# Reshaping a nanobody against citrate lyase acyl carrier protein

Our target is the bacterial citrate lyase acyl carrier protein: MKIASCGTIESNDCLITIKKNHETKIDIESIVYDQFKDQIEKVIQDTLKEMKMHNVHVHIQDKGALDYTIRARLITAIERMEEDHA

Here is our starting nanobody, numbered sequentially rather than by an antibody scheme: QVQLVESGGGMVQPGGSLRLSCAASGFTFSKYAMHWVRRAPGKGPEWVSTISMSDRFESYADSVEGRFTISRDNAKNTLYLQMNSLKPEDTALYYCAKEGAQSDGDLFDYWGQGTQVTVSS

Nothing here has been measured at the bench; every structure and every effect on binding is a prediction.

## 1. Phe57 to Arg

We begin in the binder's CDR2, changing Phe57 to Arg. The ring rests against the target's Glu50, Met51 and Ile75. This substitution is expected to hurt. The design has no reliable placement on the target, but we can infer that a charged, flexible chain replaces the ring poorly, even with a glutamate nearby.

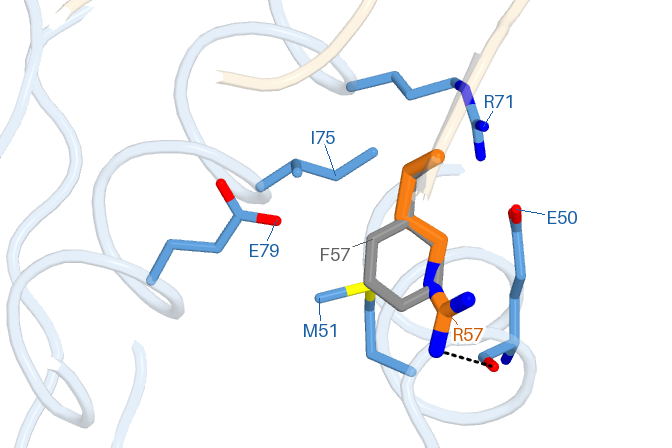
Phe57 to Arg, with the old side chain in gray, the new one in orange, and target residues including Glu50, Met51 and Ile75 in blue. Throughout, dashed lines are the polar contacts of just the one model drawn; some don't hold up in repeat predictions, and the text doesn't count them.

## 2. Ser52 to Thr and Ser59 to Gly

Now take two binder serines together, Ser52 to Thr and Ser59 to Gly. The first hydrogen-bonds to the target's Glu79, while the second bonds to and leans on its Arg71. The pair is expected to hurt badly, and the new contacts are uncertain. Threonine's methyl group may crowd the site, or Arg71 may lose support; we cannot separate the two.

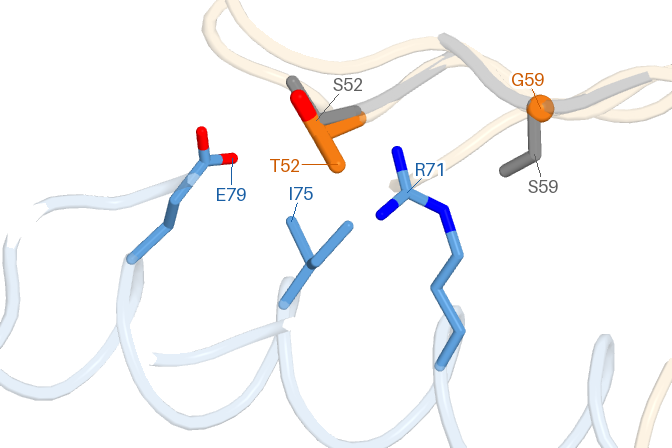
Ser52 to Thr and Ser59 to Gly, overlaid on the parent complex near target Arg71, Ile75 and Glu79.

## 3. Gly105 to Glu

Over in CDR3, we change Gly105 to Glu. The glycine only grazes the target's Thr8, Glu10 and Asp13. We expect this to hurt a great deal. No dependable complex emerges, though a larger residue may simply not fit this part of the loop.

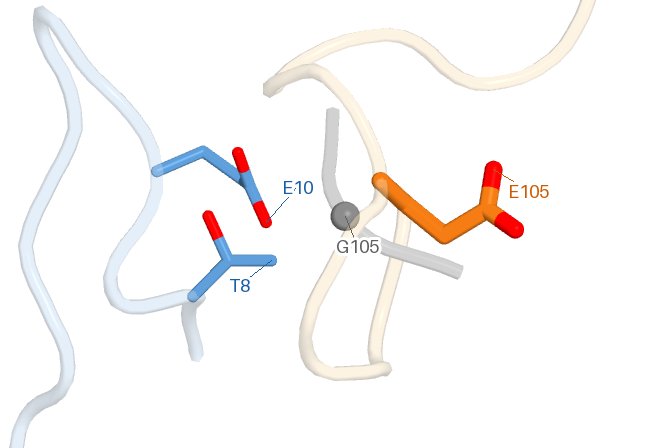
Gly105 to Glu, beside target Thr8 and Glu10.

## 4. Phe57 to Asp

Back at the binder ring that covers the target's Glu50, Met51 and Ile75, we try Phe57 to Asp. It is expected to hurt severely. We have no trustworthy structure, but aspartate presumably gives up the nonpolar contact while bringing a like charge toward Glu50.

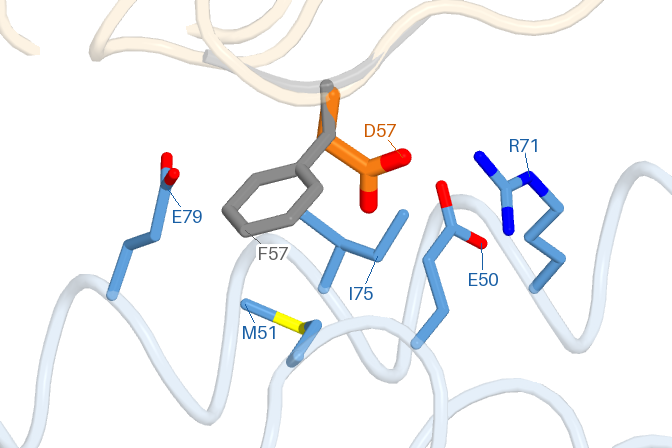
Phe57 to Asp, overlaid on the parent complex near target Glu50, Met51 and Ile75.

## 5. Gly105 to Arg

What about Gly105 to Arg, where the binder skims the target's Thr8, Glu10 and Asp13? This is expected to hurt sharply, leaving the binding arrangement unclear. Since both charges fare poorly, glycine's small size or backbone freedom is probably what matters.

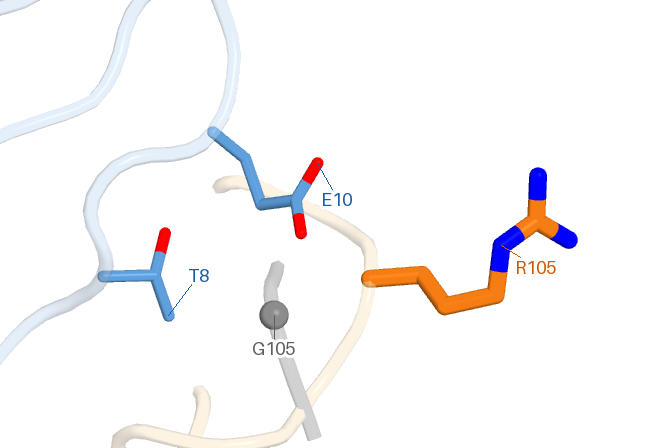
Gly105 to Arg, beside target Thr8 and Glu10.

## 6. Ser52 to Val and Leu107 to Trp

This design combines Ser52 to Val with Leu107 to Trp. The serine bonds to the target's Glu79, and the leucine lies against its Tyr68 and Arg73. Together, they are expected to hurt greatly. Without a credible complex, we can only suspect the lost hydroxyl, the bulky tryptophan, or both.

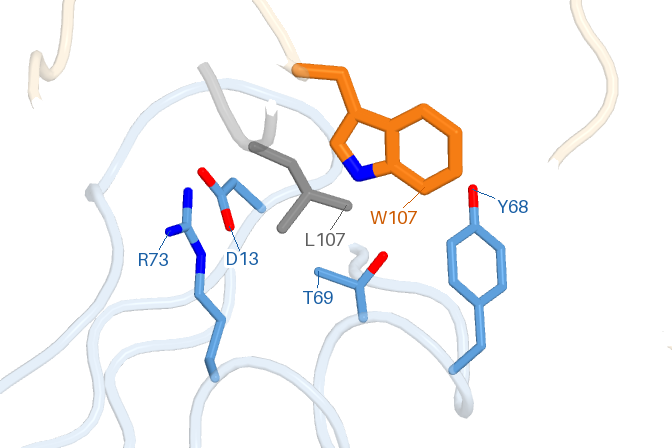
Leu107 to Trp, overlaid on the parent complex near target Tyr68, Thr69 and Arg73.

## 7. Gln102 to Tyr

Next comes Gln102 to Tyr, at a CDR3 residue that hydrogen-bonds to the target's Ser5. We expect it to hurt. Where the tyrosine would sit is uncertain, but a rigid ring may be unable to mimic glutamine's flexible, polar reach.

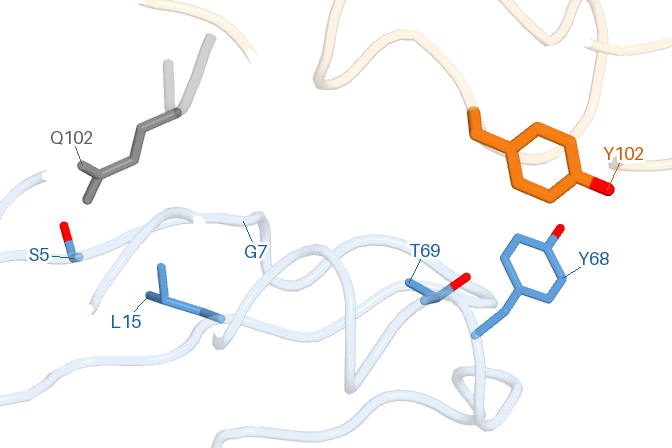
Gln102 to Tyr, overlaid on the parent complex near target Ser5, Gly7 and Leu15.

## 8. Arg56 to Asn

In CDR2, we change Arg56 to Asn. The arginine makes just a glancing contact with the target's Glu82. The substitution is expected to hurt heavily, and the nanobody can no longer be placed reliably. So faint a contact does not explain so large an effect.

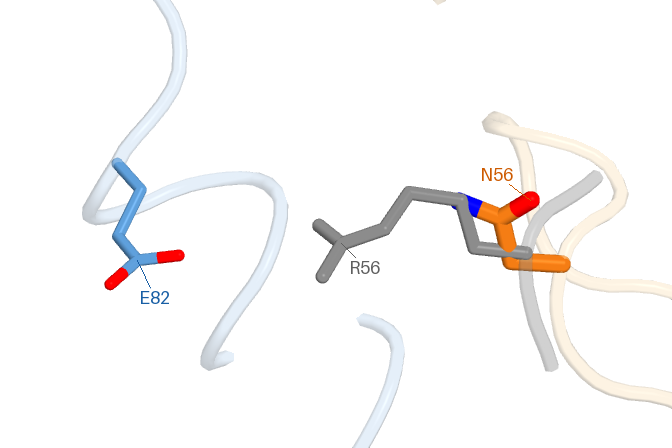
Arg56 to Asn, beside target Glu82.

## 9. Ala101 to Gly

Now consider Ala101 to Gly, at a CDR3 position with no consistent target contact. This is expected to help greatly, and the design becomes our parent sequence. The glycine merely brushes the target's Thr8 and Arg73, which hardly accounts for the gain. Perhaps removing the methyl group lets the loop settle more comfortably.

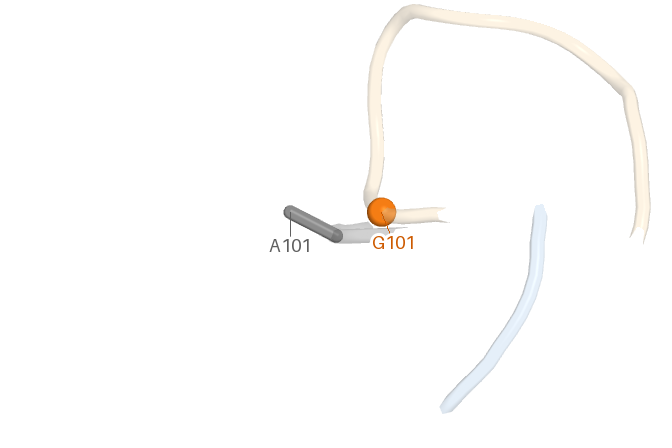
Ala101 to Gly, with no target residue close enough to show.

## 10. His35 to Ile and Gln102 to Leu

With Gly101 in place, we pair His35 to Ile with Gln102 to Leu. Both touch the target lightly, the histidine at Ala72 and the glutamine now at Ser5, Gly7, Thr8 and Leu15. The combination is expected to hurt badly, and its geometry is unresolved. Either polar side chain may matter more than its contacts suggest.

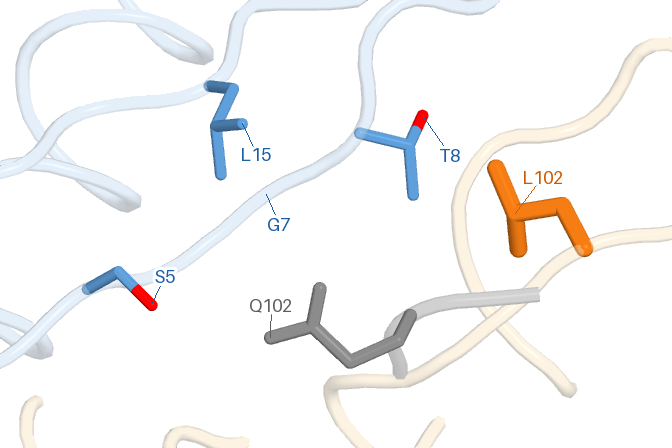
Gln102 to Leu, overlaid on the parent complex near target Ser5, Gly7, Thr8 and Leu15.

## 11. Gly105 to Asp

Here we change Gly105 to Asp, where the binder lightly meets the target's Thr8, Glu10, Ser11 and Asp13. We expect this to hurt severely. The aspartate finds no lasting partner, binder Asp106 loses its backbone bond to target Arg73, and binder Leu107 comes away from target Thr69. A side chain here seems to disturb the neighboring stretch of loop.

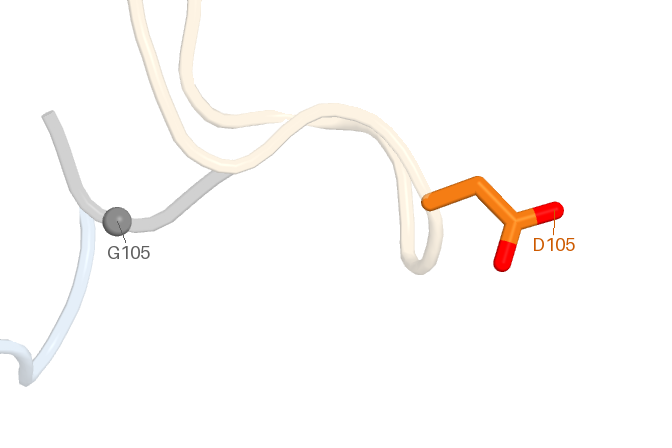
Gly105 to Asp, with the parent binder overlaid on the new complex and no target residue close enough to show.

## 12. Phe57 to Tyr and Glu58 to Ala

Two binder neighbors change together, Phe57 to Tyr and Glu58 to Ala. The ring sits on the target's Glu50, Met51 and Ile75, and the glutamate's backbone bonds to its Arg71. This pair is expected to help, so both join the parent sequence. All those contacts persist, leaving the gain unexplained. The added hydroxyl may suit the partly polar patch, or shedding a charge may be useful, but neither substitution is tested alone.

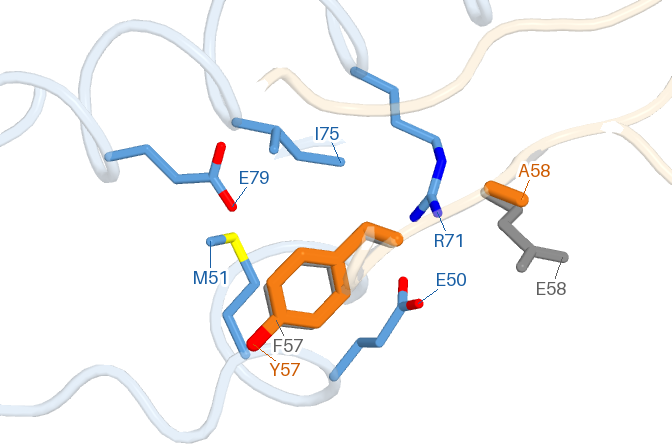
Phe57 to Tyr and Glu58 to Ala, with target Glu50, Met51, Arg71 and Ile75.

## 13. Asp55 to Gly

Staying in CDR2, we try Asp55 to Gly, at a residue with no regular partner on the target. It is expected to make little difference, and we keep the parent sequence. Glycine makes no stable contact either, suggesting that this side chain contributes little.

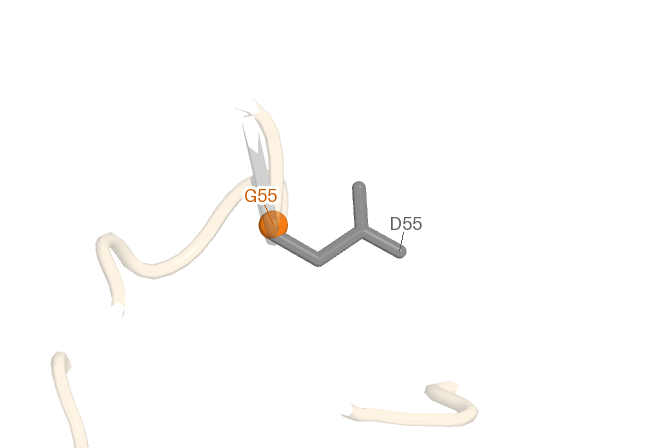
Asp55 to Gly, with no target residue near enough to draw.

## 14. Ser52 to Lys

What if the binder offers the target's Glu79 a positive charge in place of a hydrogen-bonding serine, with Ser52 to Lys? That is expected to hurt a great deal. No convincing complex results, and the likely trouble is that lysine is too long for the space.

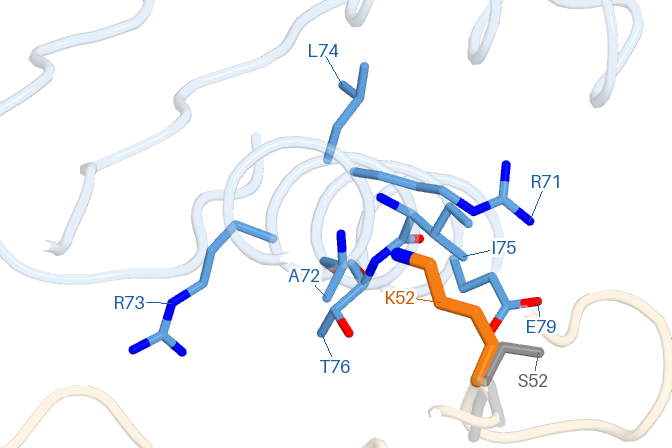
Ser52 to Lys, overlaid on the parent complex near target Ala72, Ile75, Thr76 and Glu79.

## 15. Ser52 to Met

Ser52 to Met trades the same hydroxyl, bonded to target Glu79, for an uncharged, flexible chain. Again we expect it to hurt badly, with no clear placement. Every replacement we have seen here is larger than serine, which points to a tight site suited to a small hydrogen-bond donor.

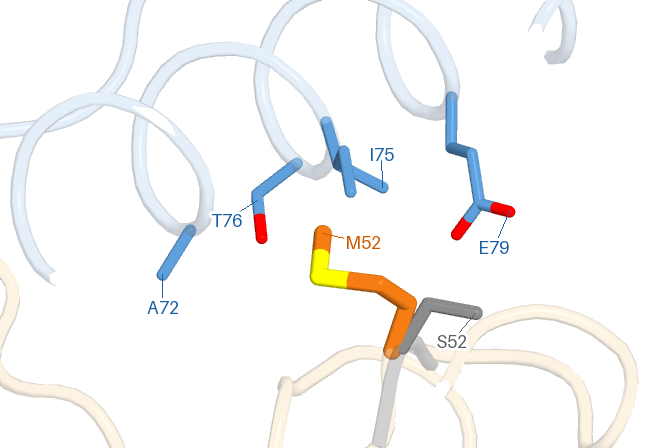
Ser52 to Met, overlaid on the parent complex near target Ala72, Ile75, Thr76 and Glu79.

## 16. Gly100 to Ser

We return to CDR3 for Gly100 to Ser. The glycine's backbone hydrogen-bonds to the target's Arg73. This substitution is expected to hurt. Serine still bonds to Arg73, but binder Glu99 loses its salt bridge with target Arg80. Even a small side chain may therefore shift its neighbor.

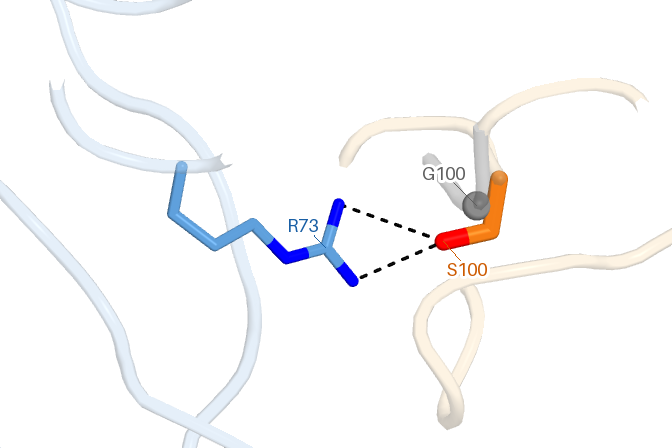
Gly100 to Ser, beside target Arg73.

## 17. Asp106 to Gly

Binder Asp106 also holds the target's Arg73 through its backbone, and we now change Asp106 to Gly. We expect this to help, and it enters the parent sequence. The backbone bond survives, so that contact does not explain the gain. Plausibly, removing an acid near the target's Asp13 eases repulsion, or the loop bends more readily.

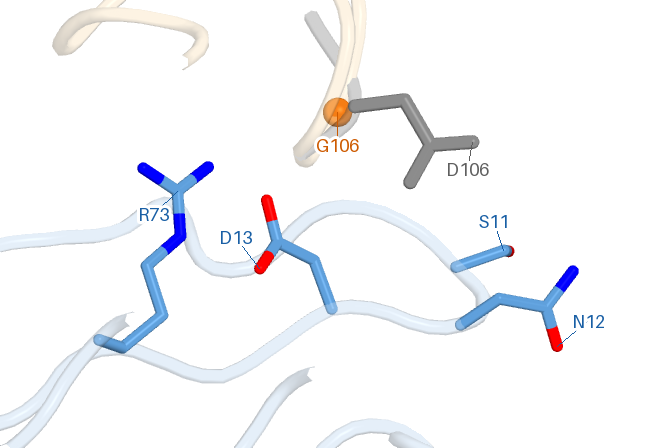
Asp106 to Gly, with target Ser11, Asn12, Asp13 and Arg73.

## 18. Met53 to Ile

Next is Met53 to Ile in CDR2. The methionine lies along the target's Glu79 and Arg80, with its backbone bonded to Glu79. The swap is expected to hurt. Isoleucine keeps the bond but loses the packing, probably because its shorter, branched chain lacks methionine's reach.

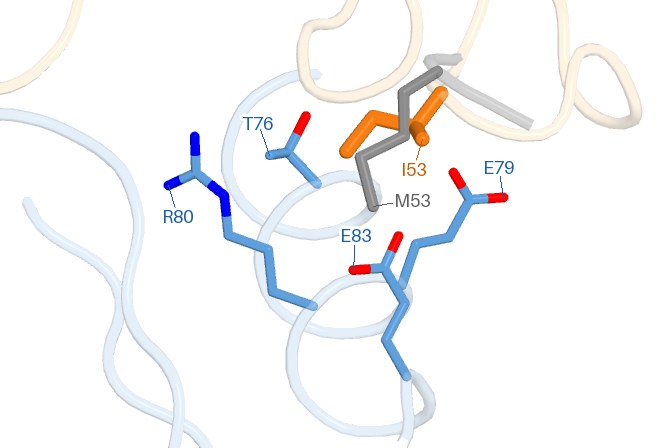
Met53 to Ile, with target Thr76, Glu79, Arg80 and Glu83.

## 19. Gly100 to Lys and Leu107 to Ile

This design joins Gly100 to Lys with Leu107 to Ile. The glycine's backbone bonds to target Arg73, and the leucine nestles against target Tyr68, Thr69 and Arg73. The pair is expected to hurt severely.

Lys100 keeps the backbone bond, and binder Glu99 gains a salt bridge to Arg73. However, Ile107 has no lasting contact, binder Gly106 loses its bond to Arg73, and binder Tyr57 leaves target Glu50. The interface appears to shift, and either substitution could be responsible.

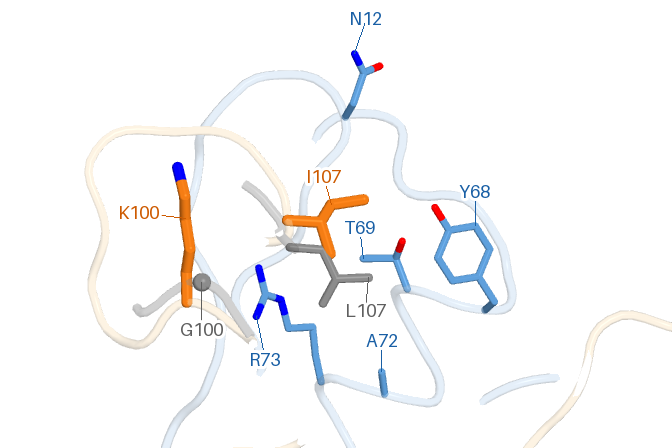
Gly100 to Lys and Leu107 to Ile, with target Tyr68, Thr69 and Arg73.

## What this target wants from a binder

Our best design carries Phe57 to Tyr, Glu58 to Ala, Ala101 to Gly and Asp106 to Gly, and is predicted to do far better than the start. Here is its sequence: QVQLVESGGGMVQPGGSLRLSCAASGFTFSKYAMHWVRRAPGKGPEWVSTISMSDRYASYADSVEGRFTISRDNAKNTLYLQMNSLKPEDTALYYCAKEGGQSDGGLFDYWGQGTQVTVSS

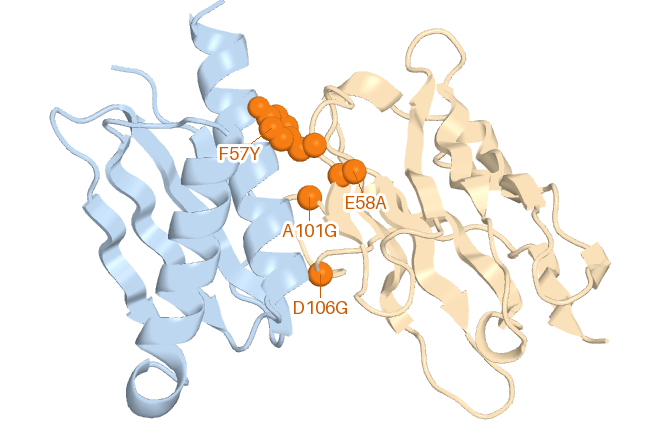
The whole final complex, with the target in pale blue, the binder in pale orange, and side chains that differ from the start as orange spheres.

So what do the predictions favor? In CDR2, they favor small hydroxyls at binder positions 52 and 54, bonding to target Glu79, and a long, unbranched methionine at 53. Position 57 suits an aromatic ring over the target's Glu50, Met51 and Ile75, while the backbone at 58 and the serine at 59 meet its Arg71.

Elsewhere, the modelled binder uses Lys31 and Glu99 for salt bridges to target Glu83 and Arg80 respectively, and both Trp47 and Leu107 to cover target Tyr68. In CDR3, the predictions favor glycine at 100, 101, 105 and 106, with the backbone at 100 and 106 holding target Arg73.

They argue against a charge at binder position 57, larger residues at 52, 100 or 105, and isoleucine at 53. They also favor keeping Arg56 and Gln102, modest as their contacts look. Above all, be wary of adding a positive residue just because a target acid lies nearby: at 52, 57 and 105, that is expected to hurt.